# A minibinder against a Pseudomonadota exonuclease domain-containing protein

The binder covers a largely helical surface on its target, an exonuclease domain-containing protein from Pseudomonadota. A hydrophobic patch of tryptophan, valines and proline lies between a glycine-containing loop and an acidic stretch that includes a phenylalanine and a methionine.

Target sequence: MSQLPPTIIDVEASGFGAQSYPVEVGVIRADGERFCSLIKPADDWHHWDEQAQQLHGISRDDLYTYGQAATEVCQKLNDFIDTPTVYCDGWVVDYPWLIKLFDAAGVSMNFRVSSLDFLLKERQMDVWDKVKEELLAQFNDRRHRASSDAELIQLTFMQSLSQS

Starting binder, 82 residues: MVSDSRFKKIKRSFKLFLKKGNEGYRPYYELFLEARDDPKRDEKLIEIAEGIYKKAKSEGLNLAAISLFEHIVEIVEKSKQE

Co-folded model of the target and the binder:
Amino acid sequence: MSQLPPTIIDVEASGFGAQSYPVEVGVIRADGERFCSLIKPADDWHHWDEQAQQLHGISRDDLYTYGQAATEVCQKLNDFIDTPTVYCDGWVVDYPWLIKLFDAAGVSMNFRVSSLDFLLKERQMDVWDKVKEELLAQFNDRRHRASSDAELIQLTFMQSLSQS
Amino acid sequence: MVSDSRFKKIKRSFKLFLKKGNEGYRPYYELFLEARDDPKRDEKLIEIAEGIYKKAKSEGLNLAAISLFEHIVEIVEKSKQE
Repeated sequence: MSQLPPTIIDVEASGFGAQSYPVEVGVIRADGERFCSLIKPADDWHHWDEQAQQLHGISRDDLYTYGQAATEVCQKLNDFIDTPTVYCDGWVVDYPWLIKLFDAAGVSMNFRVSSLDFLLKERQMDVWDKVKEELLAQFNDRRHRASSDAELIQLTFMQSLSQS
Repeated sequence: MVSDSRFKKIKRSFKLFLKKGNEGYRPYYELFLEARDDPKRDEKLIEIAEGIYKKAKSEGLNLAAISLFEHIVEIVEKSKQE
């Protein structure tokens, strides 16, 4: 029985550590539809790491110019996600960032966020890094956006399943 | 008991956690690596997770560290069902 592509969520952040906050969220559904939004910082979100900016290419000014308010982003996420559970590859950091986002928004999360690790078969884990690196090398990686990262993760999941 | 496969899942998450601004938890990672071949692997993993939790609380609730604690505990608990 073939596995449907898991719905993947990925988060970009202001930097690393406990003071960091989400700046972009991206989702890809099983049907290939994508959602991506910059997030206007909440009033008490002040952390900024220039190294993180170099990785994702998002300036703090971009967040104020193009970002949506946390409430709008969270409402759109709840509307866009059409499955009870979404998965992320870096759950230990992405989940806390999502908690910060929904808390700042005052919006309840209508879906569960689980680690992709719980879906991976042993053989998928064995080949995961190799498959991801091969796909990344073929990816046009000028875009380091949360939805592009989510897409790479979903493709890695599907290809690692077929190769294992 | 936590399988080698599930131990690798924890290792992936732990390495990412350290890389994302949590290098102060590296002593727990070193204990985690030692637990791999310990005959009381599951007990050691819970002890490590509880240490992570205590440190996270002392830092004003480091949410990533609490998430790592929960991830380890969940994997240990799922391994008891096998």

All structures and binding changes here are computed, not measured in the lab.

The binder's helix 1 sets Lys8, Lys9 and Arg12 against target aspartates, while helix 4 lies across target Trp91, Val92, Pro96 and Phe118. Each step makes substitutions in the incumbent, the best binder so far, and is compared with it.

## The hydrophobic patch and its edges

Step 1. With tryptophan in place of Leu68, the complex is predicted to weaken. The leucine rests on target Val92, whereas the variant has no reliable docked position. The much larger ring probably does not fit there.

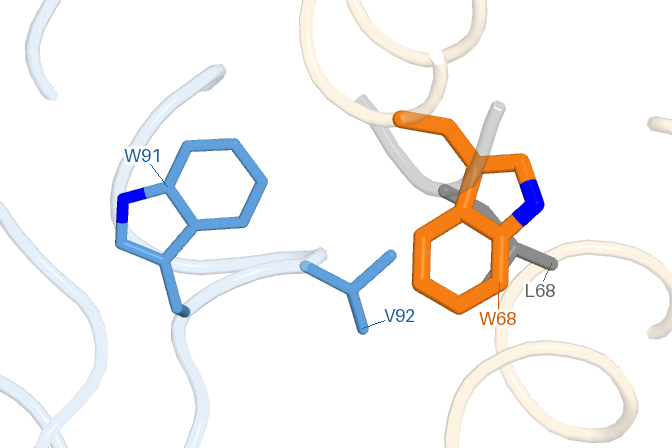
Tryptophan in place of Leu68 near target Trp91 and Val92, with the old side chain gray, the new one orange and target residues blue. These views use one predicted model apiece and draw its polar contacts as dashes; the description keeps to bonds found in a majority of the models.

Step 2. If you put threonine in place of Glu70, predicted binding stays about level. The glutamate only grazes target Trp91 and the threonine finds no lasting partner, so little seems to be at stake. The incumbent is unchanged.

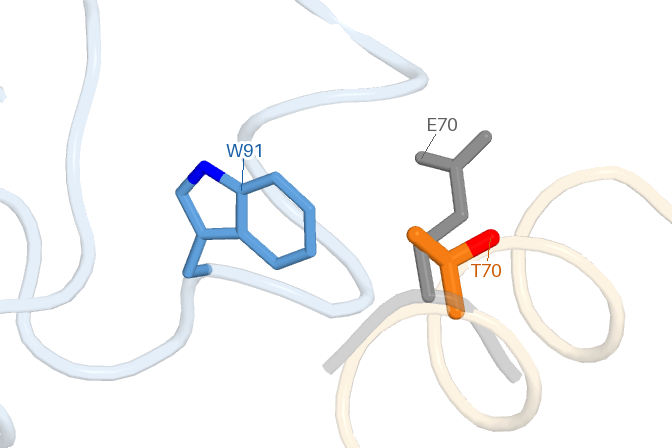
Threonine in place of Glu70, beside target Trp91.

Step 3. With isoleucine in place of Ala64, the modelled grip is hardly tighter or looser. Alanine brushes target Val92, Val93 and Pro96, and isoleucine extends that light touch to Gly17 and Ser20, while binder Leu63 comes off target Pro96. The extra bulk adds no firm packing and is not kept.

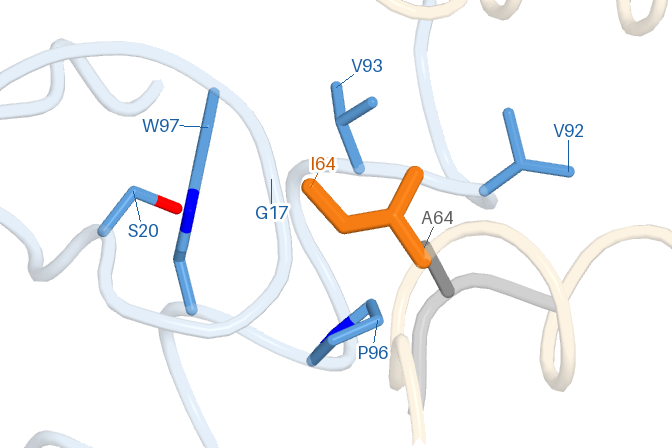
Isoleucine in place of Ala64, with target Gly17, Ser20, Val92, Val93 and Pro96.

Step 4. Binding with tyrosine in place of Ser13 is predicted to be weaker. The serine sits just within reach of target Val92 and Asp117, and the variant cannot be placed with confidence. An aromatic ring may crowd this gap.

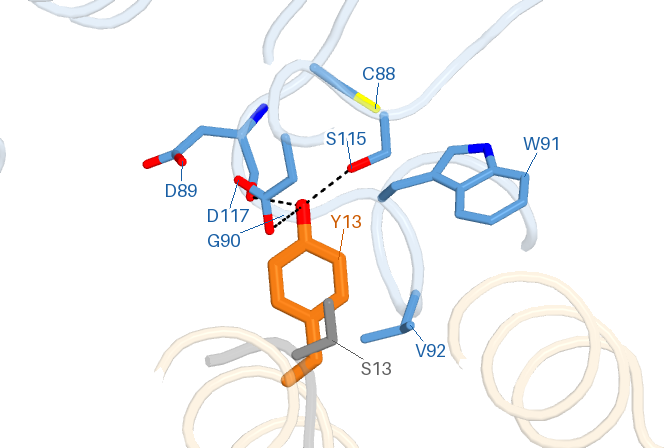
Tyrosine in place of Ser13, among target Asp89, Trp91, Val92 and Asp117.

Step 5. For tryptophan in place of Leu68 together with leucine in place of Glu74, the computed outlook is negative. The original residues lie against target Val92 and Phe118 respectively, and the variant has no dependable pose. The tryptophan is harmful alone and could explain this, leaving the leucine's effect unknown.

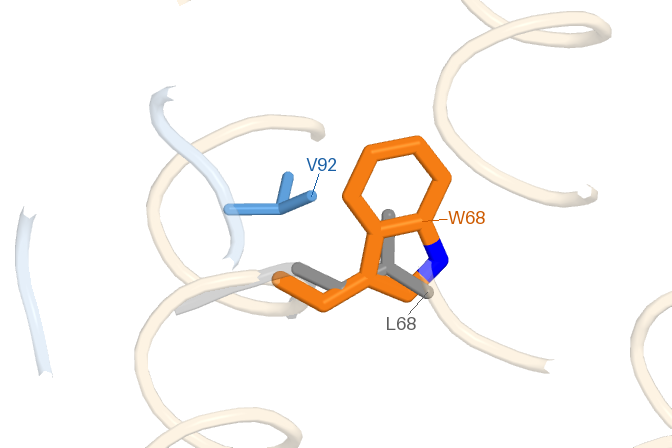
Tryptophan in place of Leu68, next to target Val92.

## Helix 1 and the aspartates

Step 6. With methionine in place of both Lys9 and Arg12, predicted binding is on par with the incumbent's. Met9 still leans on target Asp117 and Met125 but lacks lysine's hydrogen bond to the Asp117 backbone. Met12 gives up the salt bridges to target Asp89 and Asp117. Binder Leu16 and Ser67 also lose some packing, but Ser3, Ser5 and Arg6 gain polar contacts with target Glu122 or Asp126, which may compensate. The pair is not carried forward.

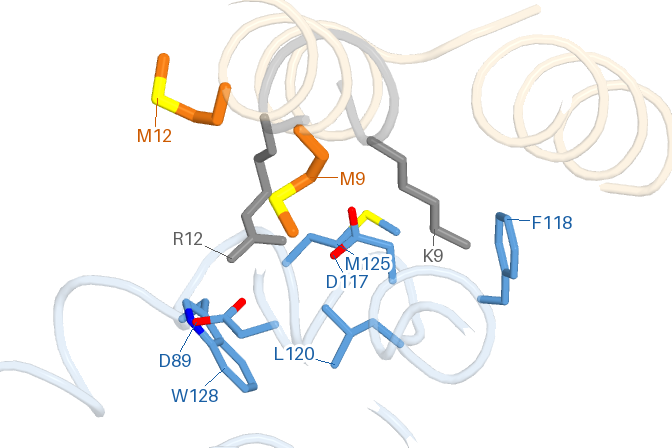
Methionines in place of Lys9 and Arg12, with target Asp89, Asp117 and Met125.

Step 7. Owing to glutamate in place of Lys9, the modelled complex weakens. The lysine contacts target Asp117 and Met125, while the variant has no well-defined binding mode. Since neutral methionine is tolerated here in step 6, repulsion from Asp117 is a likelier cause than the missing positive charge.

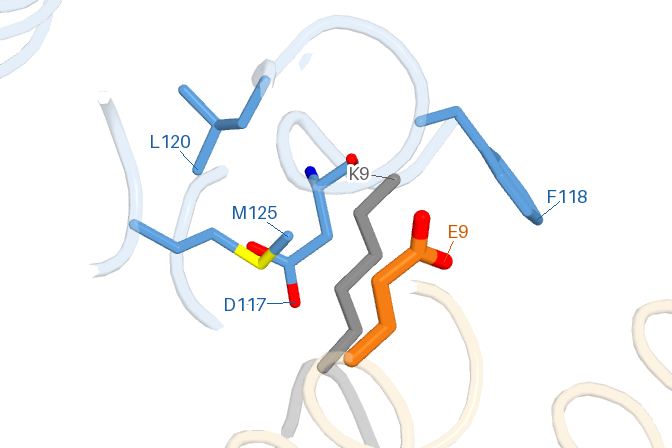
Glutamate in place of Lys9, near target Asp117 and Met125.

Step 8. If you put aspartate in place of Lys9 and glutamate in place of Arg12, predicted binding goes down sharply. Both positions originally engage target Asp117, with Arg12 also bridging to Asp89, and no trustworthy pose remains. Carboxylates facing carboxylates probably push the proteins apart.

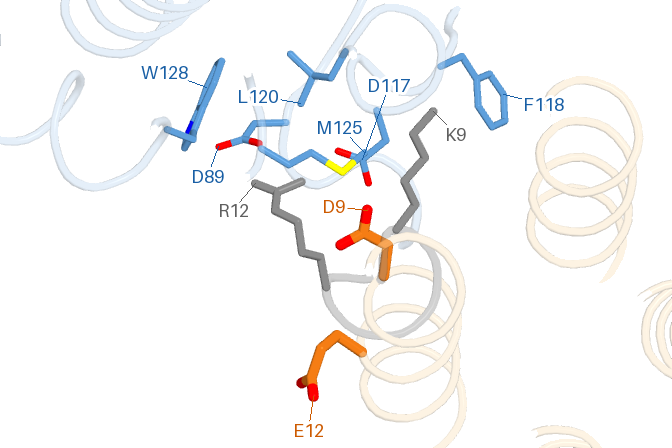
Aspartate in place of Lys9 and glutamate in place of Arg12, with target Asp89 and Asp117.

## Between the hydrophobic patch and the acidic helix

Step 9. With threonine in place of Ser67, the predicted grip is tighter than before. Both side chains pack against target Trp91, Val92 and Pro96, so the partners alone do not explain the gain. The added methyl group plausibly fills this nonpolar site better. The variant becomes the incumbent.

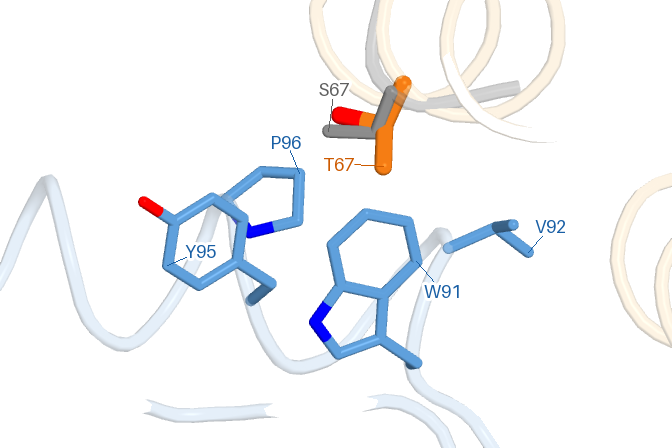
Threonine in place of Ser67, against target Trp91, Val92 and Pro96.

Step 10. Binding with tyrosine in place of Lys8 is expected to be weaker. In the incumbent, the lysine forms salt bridges with target Glu122 and Asp126 and lies along Met125. Tyrosine holds no stable contact, and the lost charge pairing is the likely cost.

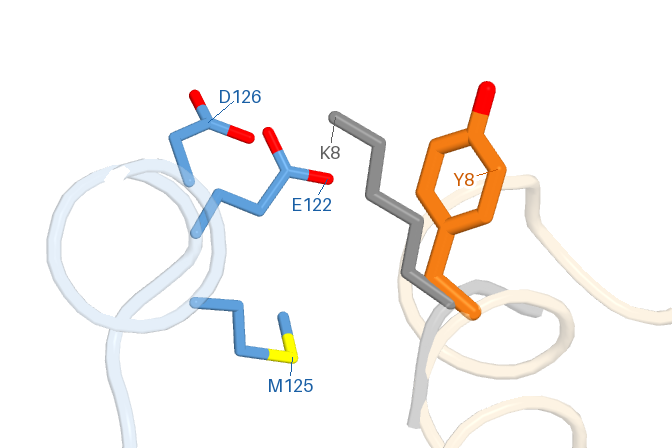
Tyrosine in place of Lys8, with target Glu122, Met125 and Asp126.

Step 11. For histidine in place of Ser5 plus tyrosine in place of Phe17, the predicted outlook is unfavorable. Histidine keeps serine's contact with target Glu122 and adds Lys121, and tyrosine presses on target Val92, which phenylalanine only skims. Binder Leu63, however, leaves target Pro96. The contacts do not show which substitution is responsible.

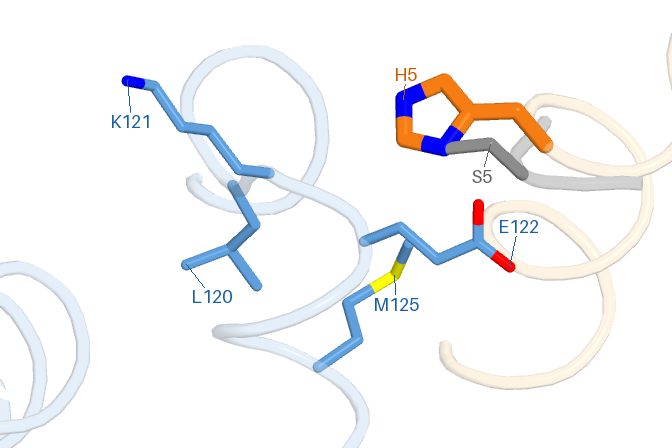
Histidine in place of Ser5, beside target Lys121 and Glu122.

Step 12. With tyrosine in place of Thr67 and alanine in place of Ile75, computed binding is far worse than the incumbent's. Tyrosine keeps threonine's partners and reaches target Tyr95 and Ile99, but binder Leu68 and His71 lose their hold on target Val92 and Trp91. Alanine drops isoleucine's contact with target Phe118. The ring may prop helix 4 away while the alanine leaves a gap, though the two effects cannot be separated.

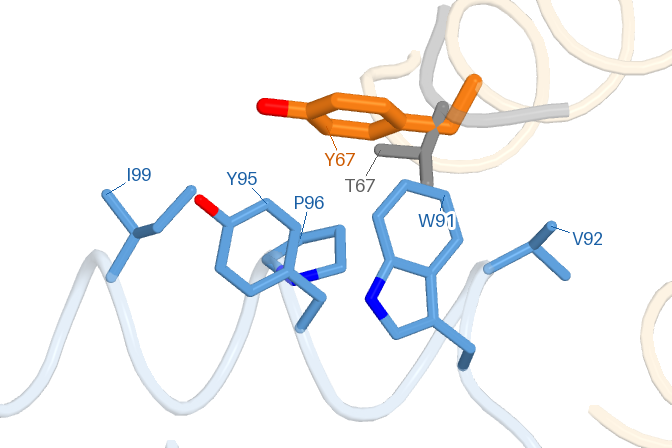
Tyrosine in place of Thr67, with target Trp91, Val92, Tyr95, Pro96 and Ile99.

Step 13. Owing to leucine in place of both Ser5 and Ala64, the complex is predicted to weaken. Position 5 stays on target Glu122, and position 64 adds target Pro96 to its contact with Val93. Meanwhile binder Lys8 and Arg12 lose packing, and Ser13 loses a hydrogen bond to target Asp117, suggesting that helix 1 sits less well.

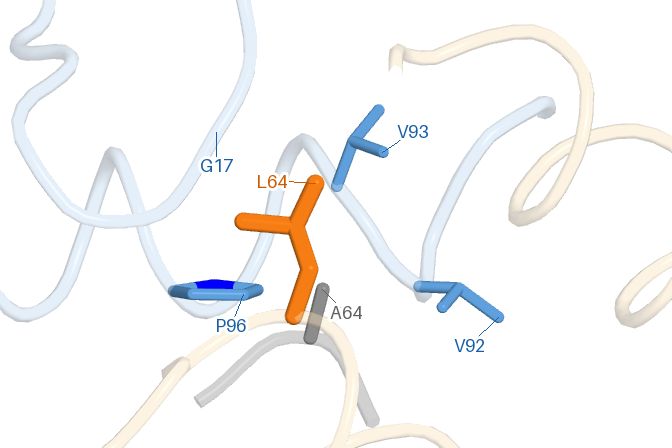
Leucine in place of Ala64, near target Val93 and Pro96.

Step 14. If you put tyrosine in place of Lys8 and tryptophan in place of Arg12, modelled binding goes down. This time the tyrosine touches target Glu122 and hydrogen-bonds to Asp126. The tryptophan covers arginine's former partners and target Trp128, but both positions lose their salt bridges. Tyrosine alone is already unfavorable, so tryptophan's share is unclear.

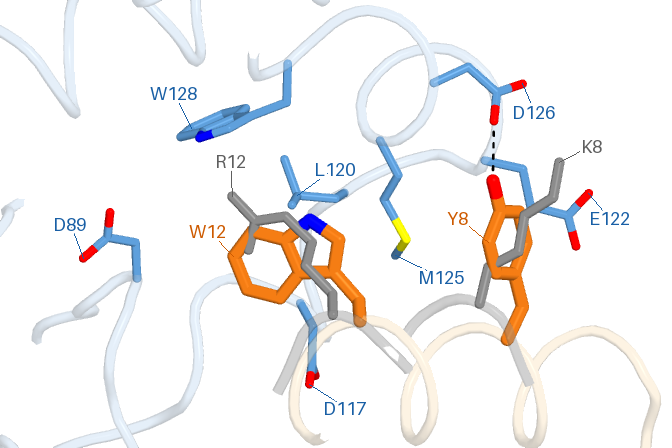
Tyrosine in place of Lys8 and tryptophan in place of Arg12, with target Asp89, Asp117, Glu122, Asp126 and Trp128.

## The flanks of the interface

Step 15. With leucine in place of Phe17 and arginine in place of Glu74, the predicted grip is much tighter. Leu17 packs against target Val92 and Arg74 against target Phe118, where their predecessors make only glancing contact in the incumbent. The binder also shifts: its Ser3 and Ser5 hydrogen-bond to target Glu122 and Asp126, while its Lys8 releases both. Leucine may fit the valine better, and arginine suits an aromatic face on an acidic surface, but neither substitution is tested alone. Both are carried forward.

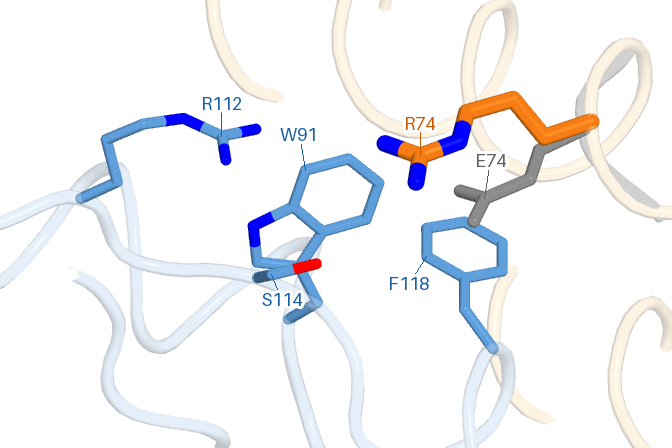
Arginine in place of Glu74 near target Trp91 and Phe118, with the old binder laid onto the new pose.

Step 16. Binding with asparagine in place of Lys20 is predicted to be stronger. The lysine lies on target Val93 and Trp97 and makes a backbone hydrogen bond to Ala18. Asparagine nestles against target Phe16 and Val93 and hydrogen-bonds to Ser20 and the Gly17 backbone, though binder Lys19 loses its own bond to Gly17. The short amide appears to match this target loop better, and it joins the incumbent.

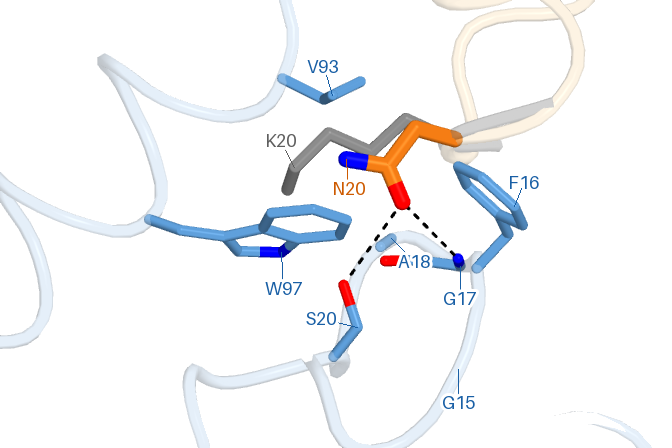
Asparagine in place of Lys20, with target Phe16, Gly17, Ser20 and Val93.

Step 17. For glutamate in place of Arg6, the computed outlook is strongly negative. Arginine forms a salt bridge with target Glu122 and rests on Met125, whereas glutamate has no persistent contact. The binder shifts, its Lys8 returning to target Glu122 and Asp126 as its Ser3 and Ser5 lose their hydrogen bonds. Replacing attraction with repulsion is the probable cause, and Arg6 stays.

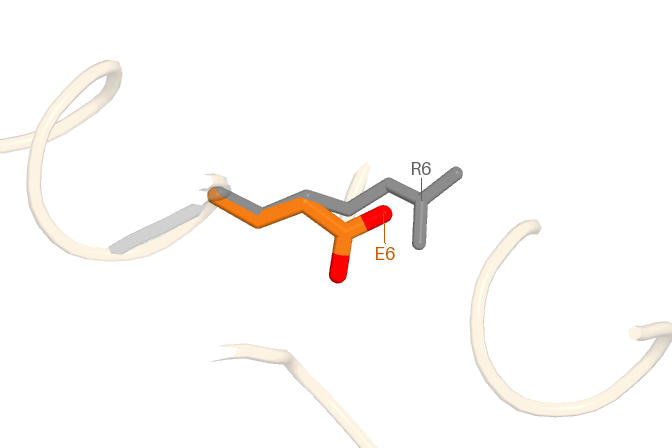
Glutamate in place of Arg6, with no target residue close enough to be drawn.

## The whole interface

The best design comes from step 16 and is predicted to bind far better than the start. It carries leucine in place of Phe17, asparagine in place of Lys20, threonine in place of Ser67 and arginine in place of Glu74.

Final binder: MVSDSRFKKIKRSFKLLLKNGNEGYRPYYELFLEARDDPKRDEKLIEIAEGIYKKAKSEGLNLAAITLFEHIVRIVEKSKQE

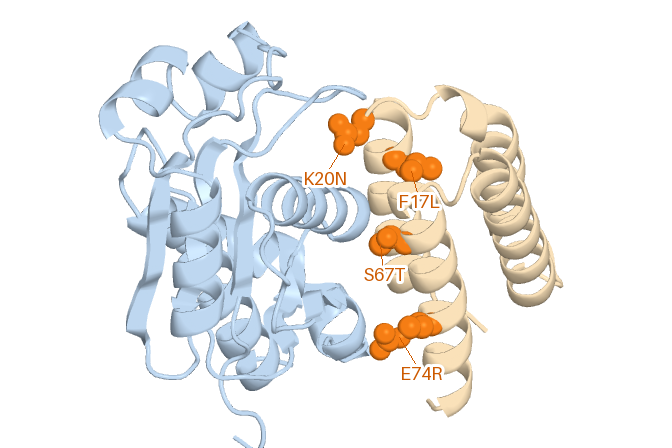
The final complex, with the target pale blue, the binder pale orange and side chains that differ from the start as orange spheres.

Over the target's hydrophobic patch, the predictions favor moderately sized binder side chains: leucines at 16, 17, 63 and 68, and threonine at 67. Binder His71, Arg74 and Ile75 cover target Phe118, although Arg74 and Leu17 are supported only as a pair. At binder position 20, a short amide that hydrogen-bonds to the target loop is preferred.

Facing the target's acids, the predictions favor keeping binder Arg6 and Lys8. Lys9 and Arg12 also form salt bridges but tolerate joint replacement by methionine. Avoid acidic residues at binder positions 6 and 9, and probably 12, and avoid large aromatics at 8, 13 and 68, and possibly 67. Extra contacts from a bigger side chain do not by themselves improve predicted binding.